Engineering a nanobody against an ArsR family transcriptional regulator

The nanobody in this study covers a largely helical surface of an ArsR family transcriptional regulator from Methanosalsum, where hydrophobic side chains lie among polar and charged ones. All structures and binding effects described here come from computation, and none has been measured.

The target sequence is MNDEENKSLKHEWIQKMKSEGKIDKNPTKDHESGLKTLQNPTRRKILQVLTKTPRTLDEIKKELVIDKMQAKFHLEMLEASLFIEQTTKDNNHYYILSPRGKGYIDNAKMGK

The starting nanobody (VHH) sequence is EVQLVESGGGLVQAGGSLRLSCVASGIDVEYSILAWYRQPPGNERDWVATIFKEKIEYADSVKGRFTVSRDNAKNTLYLQMNSLEPEDTATYYCWDFENQIWGQGTLVTVSS

Co-folded model of the target and the binder:
């Protein structure tokens, strides 16, 4: 809830992702890759939608008014860059913000 | 400045073959995520196939009959269509997922 707890949880998540080989240990290259992923406005809209609640693929395609394959493409790009994660509940597949995705949204609110 | 130009459409009898081309400029087909879509008359646009590097995915309705390939030197994406059926009648488009650009389309008519 408070900023210090959020920073600590994000730090632990980042260290876990590095130890699992999921993000680049070179912080400059990791930052550049993340910036390129979020240059696409559709992917930024997806992150904004996910701040409210988890969403299924169908909900995302309807909210953004794009077809299923286009939604799948953007979600895969966001997931590969670790901005979102998947979860399953009652045989439904949901997307949620990762700590990295939440960090982007928090920074965008502050810096525009 | 990204442009996709489809060609090779025409009238063909059922059981026949056609090869469609999509010439790209402003992108390199070798490093792009590209797709073929088709729009049957009076219907919504349907996904046909996607290519990225060496991975190709096909819609179930075309598996075994359609083949995607590319010629990097000519910056061209191809769709080889075999065993054509009247249900394959459509305007065929190529699509660039990242830039979200369509070509103008090429009409394929399959007569019985």
């Amino acid at each position: 809830m408070n900023d210090e707890e959020n920073k600590s949880l994000k730090h632990e998540w980042i260290q876990k992702m590095k130890s699992e080989g999921k993000i680049d240990k070179n912080p400059t290259k990791d930052h550049e890759s993340g910036l390129k992923t979020l240059q696409n406005p559709t992917r930024r809209k997806i992150l904004q939608v996910l701040t409210k609640t988890p969403r299924t693929l169908d909900e995302i395609k309807k909210e953004l008014v794009i077809d299923k394959m286009q939604a799948k493409f953007h979600l895969e790009m966001l997931e590969a860059s670790l901005f979102i994660e998947q979860t399953t509940k009652d045989n439904n597949h949901y997307y949620i913000l990762s700590p990295r995705g939440k960090g982007y949204i928090d920074n965008a609110k502050m810096g525009k | 400045e990204v442009q996709l130009v489809e060609s090779g459409g025409g009238l063909v009898q059922a059981g026949g073959s056609l090869r469609l081309s999509c010439v790209a400029s402003g992108i390199d087909v070798e490093y792009s995520i590209l797709a073929w879509y088709r729009q049957p008359p009076g219907n919504e646009r349907d996904w046909v196939a996607t290519i990225f590097k060496e991975k190709i995915e096909y819609a179930d309705s075309v598996k075994g009959r359609f083949t995607v390939s590319r010629d990097n030197a000519k910056n061209t994406l191809y769709l080889q269509m075999n065993s054509l059926e009247p249900e394959d009648t459509a305007t065929y488009y190529c699509w660039d997922f990242e830039n979200q650009i369509w070509g103008q389309g090429t009409l394929v008519t399959v007569s019985s």

Residues are numbered sequentially along each chain, without an antibody numbering scheme. At the outset, the nanobody's CDR3 loop supplies many of the contacts. Its W95 packs on target Q70, and its F97 on target M69, Q70 and F73. Its E98 forms a salt bridge with target R43 and a backbone hydrogen bond to N40, while its Q100 hydrogen-bonds to target T42 and H74. I33 in CDR1 rests on target F73. From the framework, W47 lies against target M69, and Y37 packs on and hydrogen-bonds to target D67.

Every replacement is made in the nanobody. Each variant is built on and compared with the baseline, the best design so far, which is initially the starting sequence.

The first variant combines I33M in CDR1, E57M in CDR2 and Q100T in CDR3, and predicted affinity falls. No reliable binding pose emerges, so its contacts are unknown. Threonine may be too short to reach target T42 and H74 as glutamine does, but the other replacements could also be responsible.

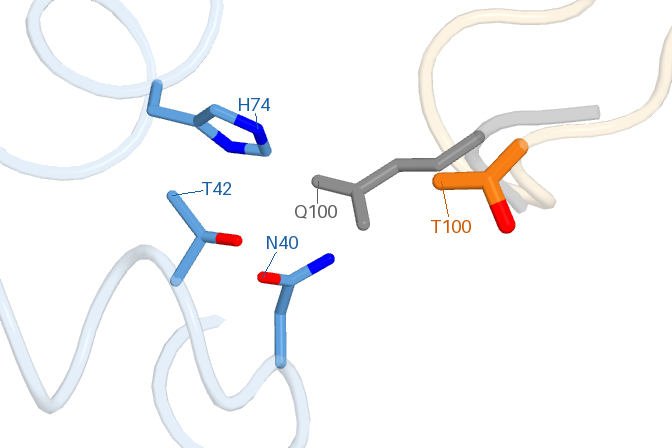
Q100T is shown near target N40, T42 and H74, with the old side chain in gray, the new one in orange and target residues in blue. Only one of the repeated predictions is pictured each time, with dashes for its possible hydrogen bonds; a bond that most other predictions lack is treated as absent in the text.

With I33V, W95S and F97Y, the modelled interface deteriorates. The complex cannot be placed with confidence. Valine and serine remove bulk that lay against target F73 and Q70, and tyrosine adds a hydroxyl to a packed ring; their effects cannot be separated.

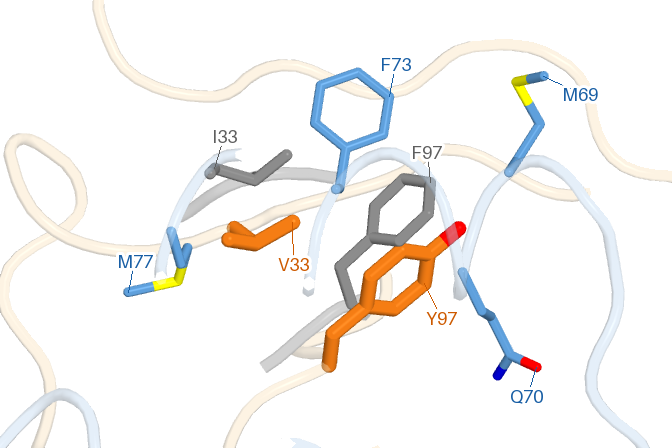
F97Y and I33V are shown with target M69, Q70, F73 and M77.

F97D alone is predicted to be strongly deleterious. It yields no dependable pose. A short, charged carboxylate is probably a poor substitute for a ring resting on target M69, Q70 and F73, since it covers less surface and is costly to remove from water.

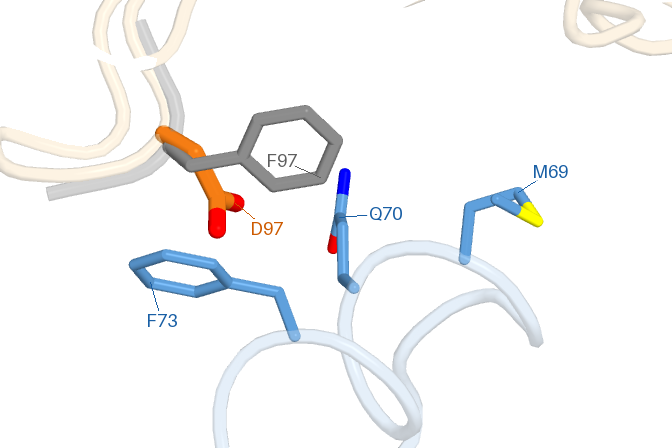
F97D, laid onto the earlier design's pose, is shown with target M69, Q70 and F73.

The F97L variant is expected to be a weaker binder. Its pose is also uncertain. Leucine preserves hydrophobicity, so the result suggests that the size or flat shape of phenylalanine matters as well.

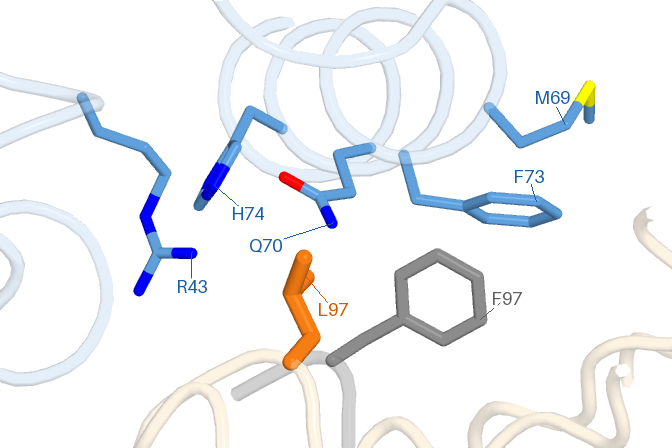
F97L is shown among target R43, M69, Q70, F73 and H74.

When I33V, F97H and Q100L are combined, predicted affinity falls sharply. No clear binding arrangement remains. Histidine offers a smaller, more polar ring to the patch around target F73, and leucine cannot make the side-chain hydrogen bonds to target T42 and H74. Either may contribute, as may the smaller valine.

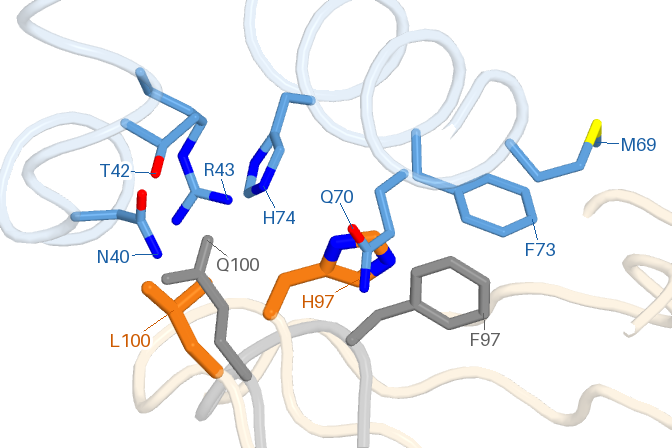
F97H and Q100L are shown with target T42, F73, H74 and their neighbours.

The set I33R, F97Q and E98D is predicted to be highly deleterious. Again the pose is unresolved. Polar groups replace hydrophobic ones beside target F73, and aspartate keeps the charge that paired with target R43 but shortens its reach. The starting sequence is still the baseline.

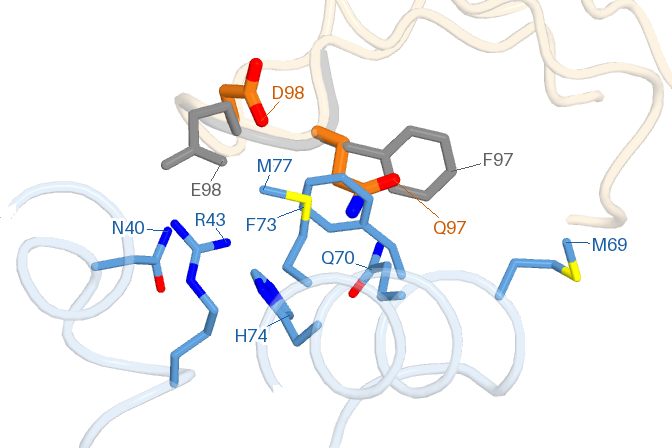
F97Q and E98D, overlaid on the earlier design's pose, are shown with target N40, R43, F73 and nearby residues.

With I56T in CDR2, the modelled interface improves. The isoleucine had no stable contact, and threonine only grazes target L9. The pose shifts, however, and new packing appears near the target's N-terminus: nanobody Y31 on target K16, nanobody I33 on target W13, and nanobody F52 on target E12. The benefit therefore seems indirect. This variant becomes the baseline.

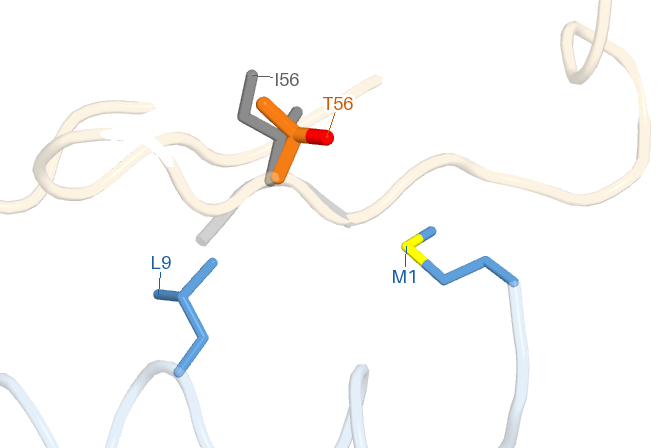
I56T is shown near target M1 and L9, with the old binder laid onto the new pose.

K55M, at the adjacent CDR2 position, makes predicted affinity fall steeply. In the baseline the lysine packs on target L9 and E12, whereas the variant has no trustworthy pose. Methionine keeps a long flexible chain, so losing the positive charge near E12 is a plausible cause.

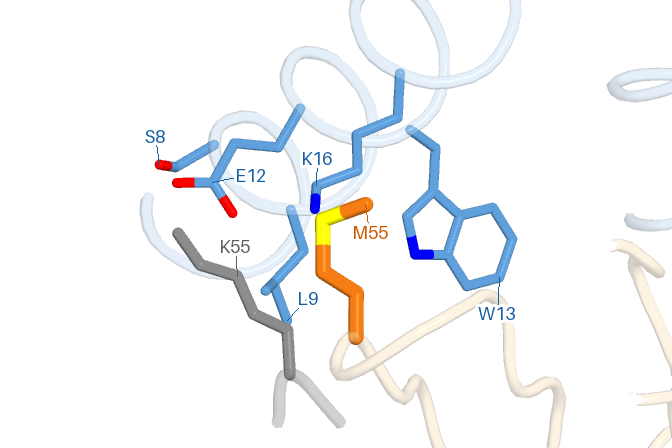
K55M is shown beside target L9, E12, W13 and K16.

A variant carrying F52Y, K53I and E57A, all in CDR2, is expected to be a much weaker binder. Its placement is unreliable. In the baseline, nanobody F52 packs on target E12, W13 and K16, nanobody E57 packs on target L9, and nanobody K53 has no lasting contact. The loss cannot be assigned to any one replacement.

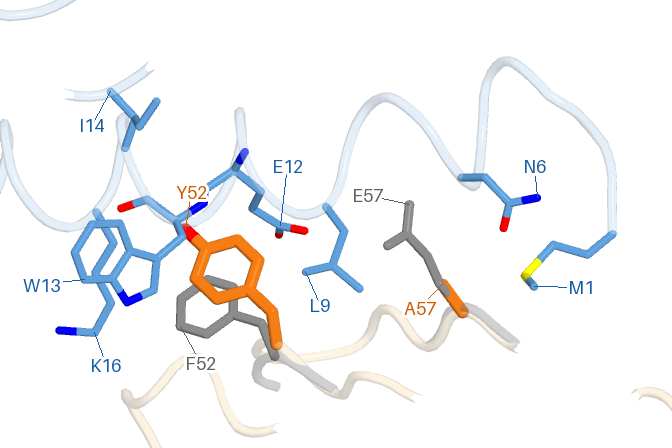
F52Y and E57A, laid onto the earlier design's pose, are shown with target L9, E12, W13, K16 and nearby residues.

F97L, now made on the I56T baseline, is predicted to be strongly deleterious. The phenylalanine still packs on target M69, Q70 and F73 in this baseline, and leucine leaves no convincing pose. The added N-terminal contacts apparently cannot compensate for the missing ring.

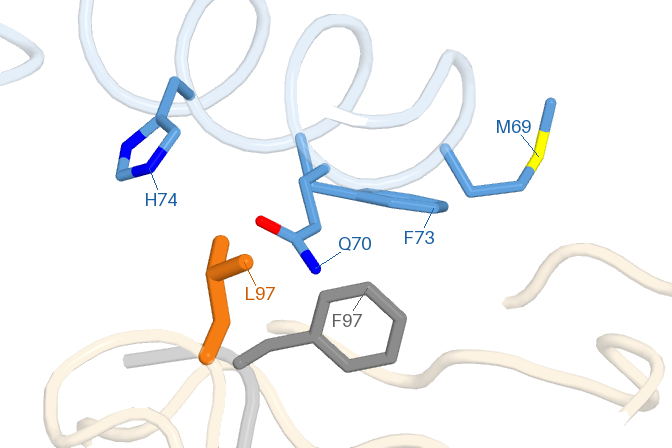
F97L is shown with target M69, Q70, F73 and H74.

With F97Q alone, the modelled interface deteriorates severely. No defined pose survives. Glutamine is uncharged, which suggests that this patch of the target disfavors the exchange of a ring for a polar chain even when no charge is involved.

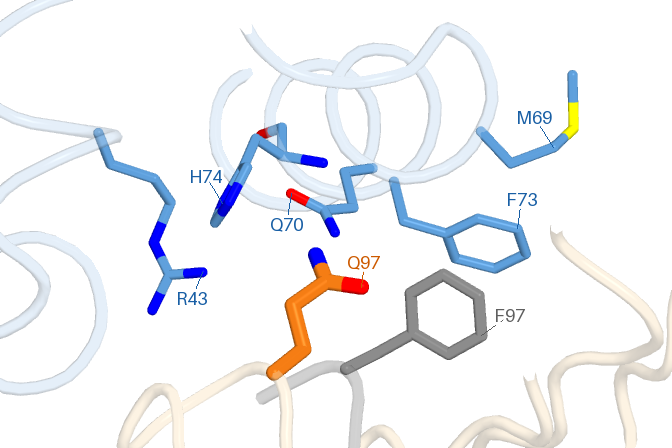
F97Q is shown among target R43, M69, Q70, F73 and H74.

Q100E in CDR3 is predicted to be beneficial. Like glutamine, glutamate hydrogen-bonds to target T42 and H74 and packs on H74, so these contacts do not explain the gain. A carboxylate may simply be the better hydrogen-bond acceptor here. Q100E joins I56T in the baseline.

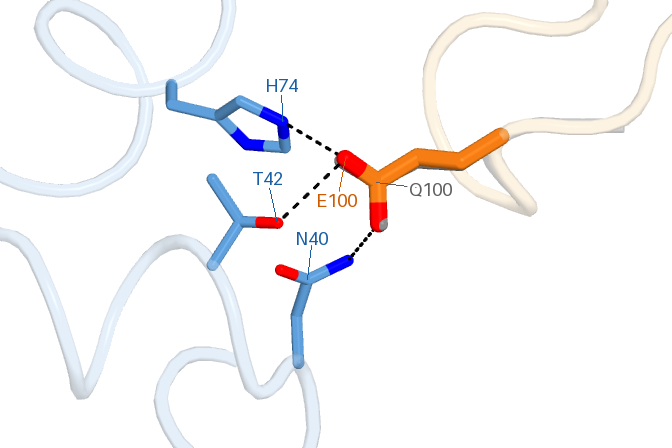
Q100E is shown with target N40, T42 and H74.

On combining T50Y and K55N in CDR2 with E98Y in CDR3, predicted affinity drops greatly. The pose becomes indeterminate. Nanobody T50 only brushed target M69, and nanobody K55 has no persistent contact in this baseline. The clearest chemical loss is the salt bridge to target R43, which tyrosine cannot form, although added bulk at position 50 may also matter.

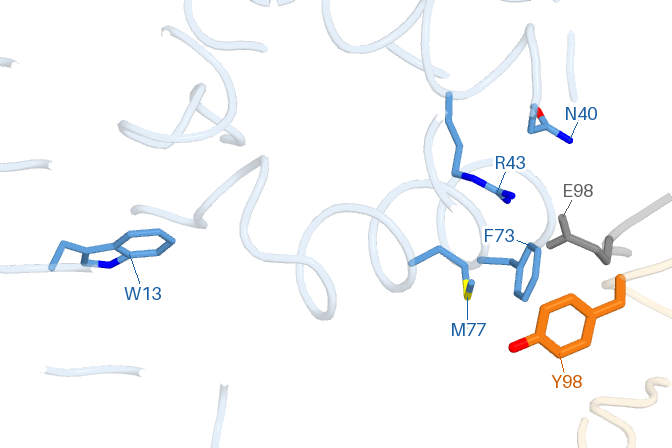
E98Y is shown with target W13, N40, R43, F73 and M77.

The variant with I33G, F52Y and T56V is expected to be a stronger binder. The pose shifts, and glycine retains only marginal contact with target F73. Nanobody F52 had no steady partner in the outgoing baseline, but Y52 packs on target F73 and M77, perhaps using room vacated by the isoleucine. Position 56 has no stable contact before or after.

Elsewhere, nanobody E57 gains a salt bridge with target K72 while approaching the like-charged target E76. Nanobody F97 leaves target M69, and nanobody E100 loses its hydrogen bond to target H74. No replacement can be credited alone, and F52Y fared differently in other company. The whole set is carried into the baseline.

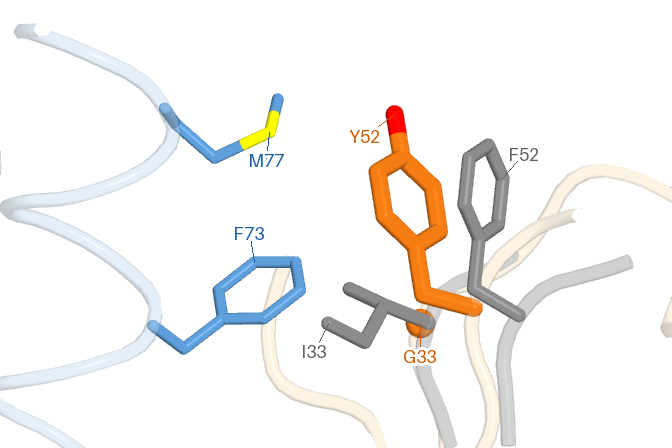
F52Y and I33G are shown with target F73 and M77, with the old binder laid onto the new pose.

G33S, K55I and E98A together are predicted to be very deleterious. Serine packs on target F73, while nanobody Y52 loses its hold on target F73 and M77, suggesting competition for space. Position 55 gives up its faint contact with target E76. Alanine merely skims target F73, and the glutamate's bonds to target N40 and R43 are gone. Nanobody F97 regains target M69, nanobody E100 regains target H74, and nanobody E57 moves away from target E76, but these changes appear insufficient to offset the losses.

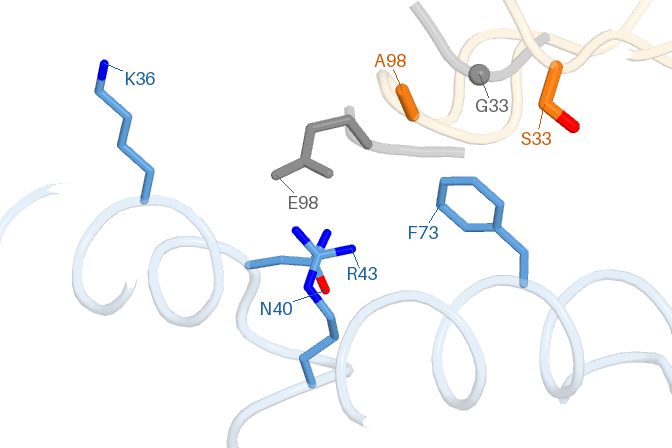
E98A and G33S are shown with target K36, N40, R43 and F73.

With K55Y, W95Y and F97E, the modelled interface deteriorates greatly. No credible pose is found. The ring against target Q70 shrinks, and a charge replaces the phenyl group against target Q70 and F73. The earlier single replacements make F97E a likely contributor, though it is not isolated here.

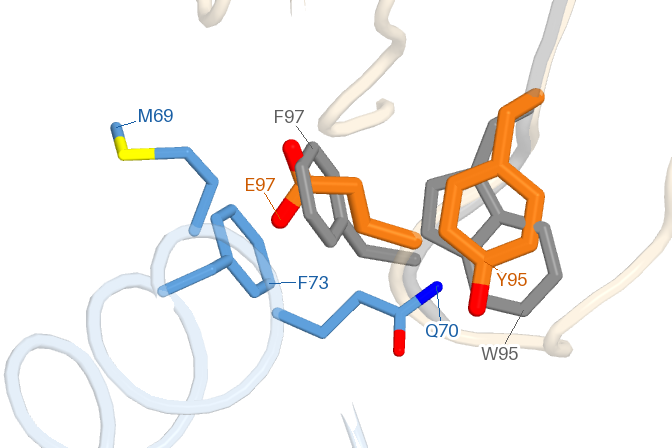
F97E and W95Y, overlaid on the earlier design's pose, are shown with target M69, Q70 and F73.

G33E alone causes a large fall in predicted affinity. The variant has no well-defined pose. Glutamate probably brings unwelcome bulk and charge to the space by target F73, where glycine made only slight contact and nanobody Y52 now packs.

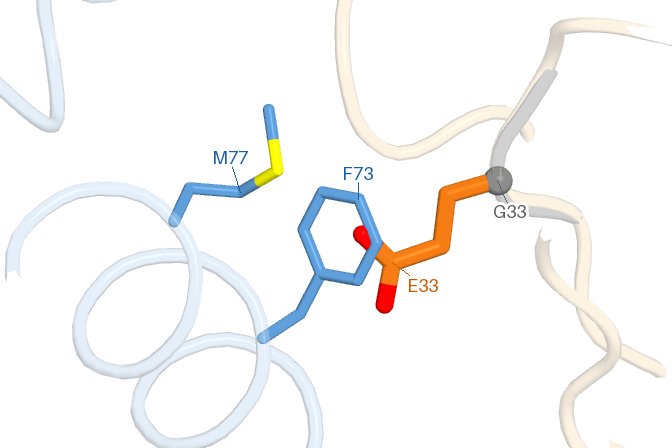
G33E, laid onto the earlier design's pose, is shown with target F73 and M77.

The E98R variant is expected to be a far weaker binder. Its binding mode is uncertain. Reversing the charge removes the salt bridge with target R43 and would set like charges face to face, supporting the inference that this position needs an acid.

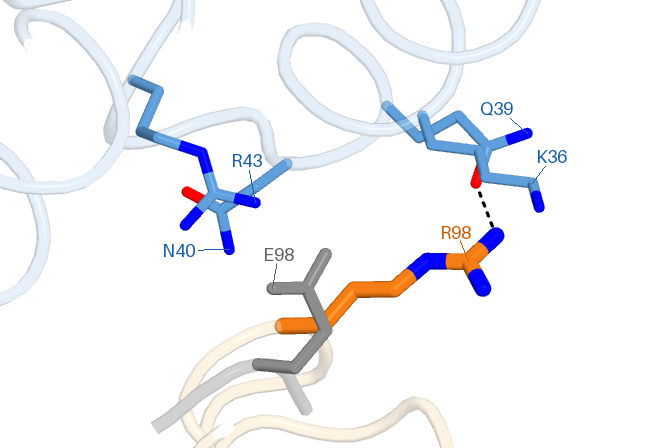
E98R is shown with target K36, Q39, N40 and R43.

For Y52W, K55H and F97L together, predicted affinity falls. Tryptophan keeps target F73 and hydrogen-bonds to target E76 but loses target M77. Histidine has no steady contact, and leucine still packs on target Q70 and F73, so a retained contact need not be an equivalent one. Around them, nanobody Y37 trades packing on target D67 for a hydrogen bond to target Q70, nanobody W47 gains target D67, and nanobody T50 packs on target M69. Nanobody E57 loses both its salt bridge to target K72 and its proximity to target E76. The baseline is retained.

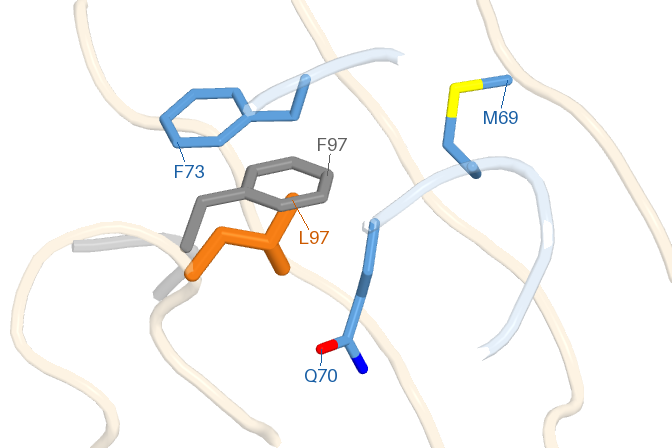
F97L is shown against target M69, Q70 and F73.

The best design overall differs from the start by I33G, F52Y, I56V and Q100E. It has a confidently modelled interface and is expected to be a much stronger binder than the starting nanobody.

Its sequence is EVQLVESGGGLVQAGGSLRLSCVASGIDVEYSGLAWYRQPPGNERDWVATIYKEKVEYADSVKGRFTVSRDNAKNTLYLQMNSLEPEDTATYYCWDFENEIWGQGTLVTVSS

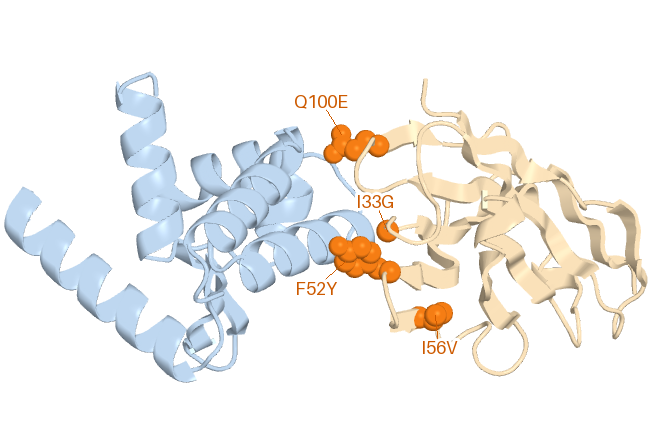
The whole final complex is shown with the target in pale blue, the binder in pale orange and side chains that differ from the start as orange spheres.

For this target, the predictions favor aromatic packing on the helical patch around Q70, F73 and M77, flanked by acidic side chains. The clearest preferences in the nanobody are phenylalanine at 97, against target Q70 and F73, and glutamate at 98, paired with target R43. Glutamate is preferred to glutamine at 100, by target T42. Tyrosine at 52 and glycine at 33 are favored as part of a set, with the ring covering target F73 and M77. Nanobody Y37, W47, E57 and W95 complete the interface at target D67, M69, K72 and Q70, respectively, although their individual contributions are untested. The predictions argue against leucine or a polar side chain at 97, loss or reversal of the charge at 98, and a bulky, charged residue at 33 once Y52 is in place.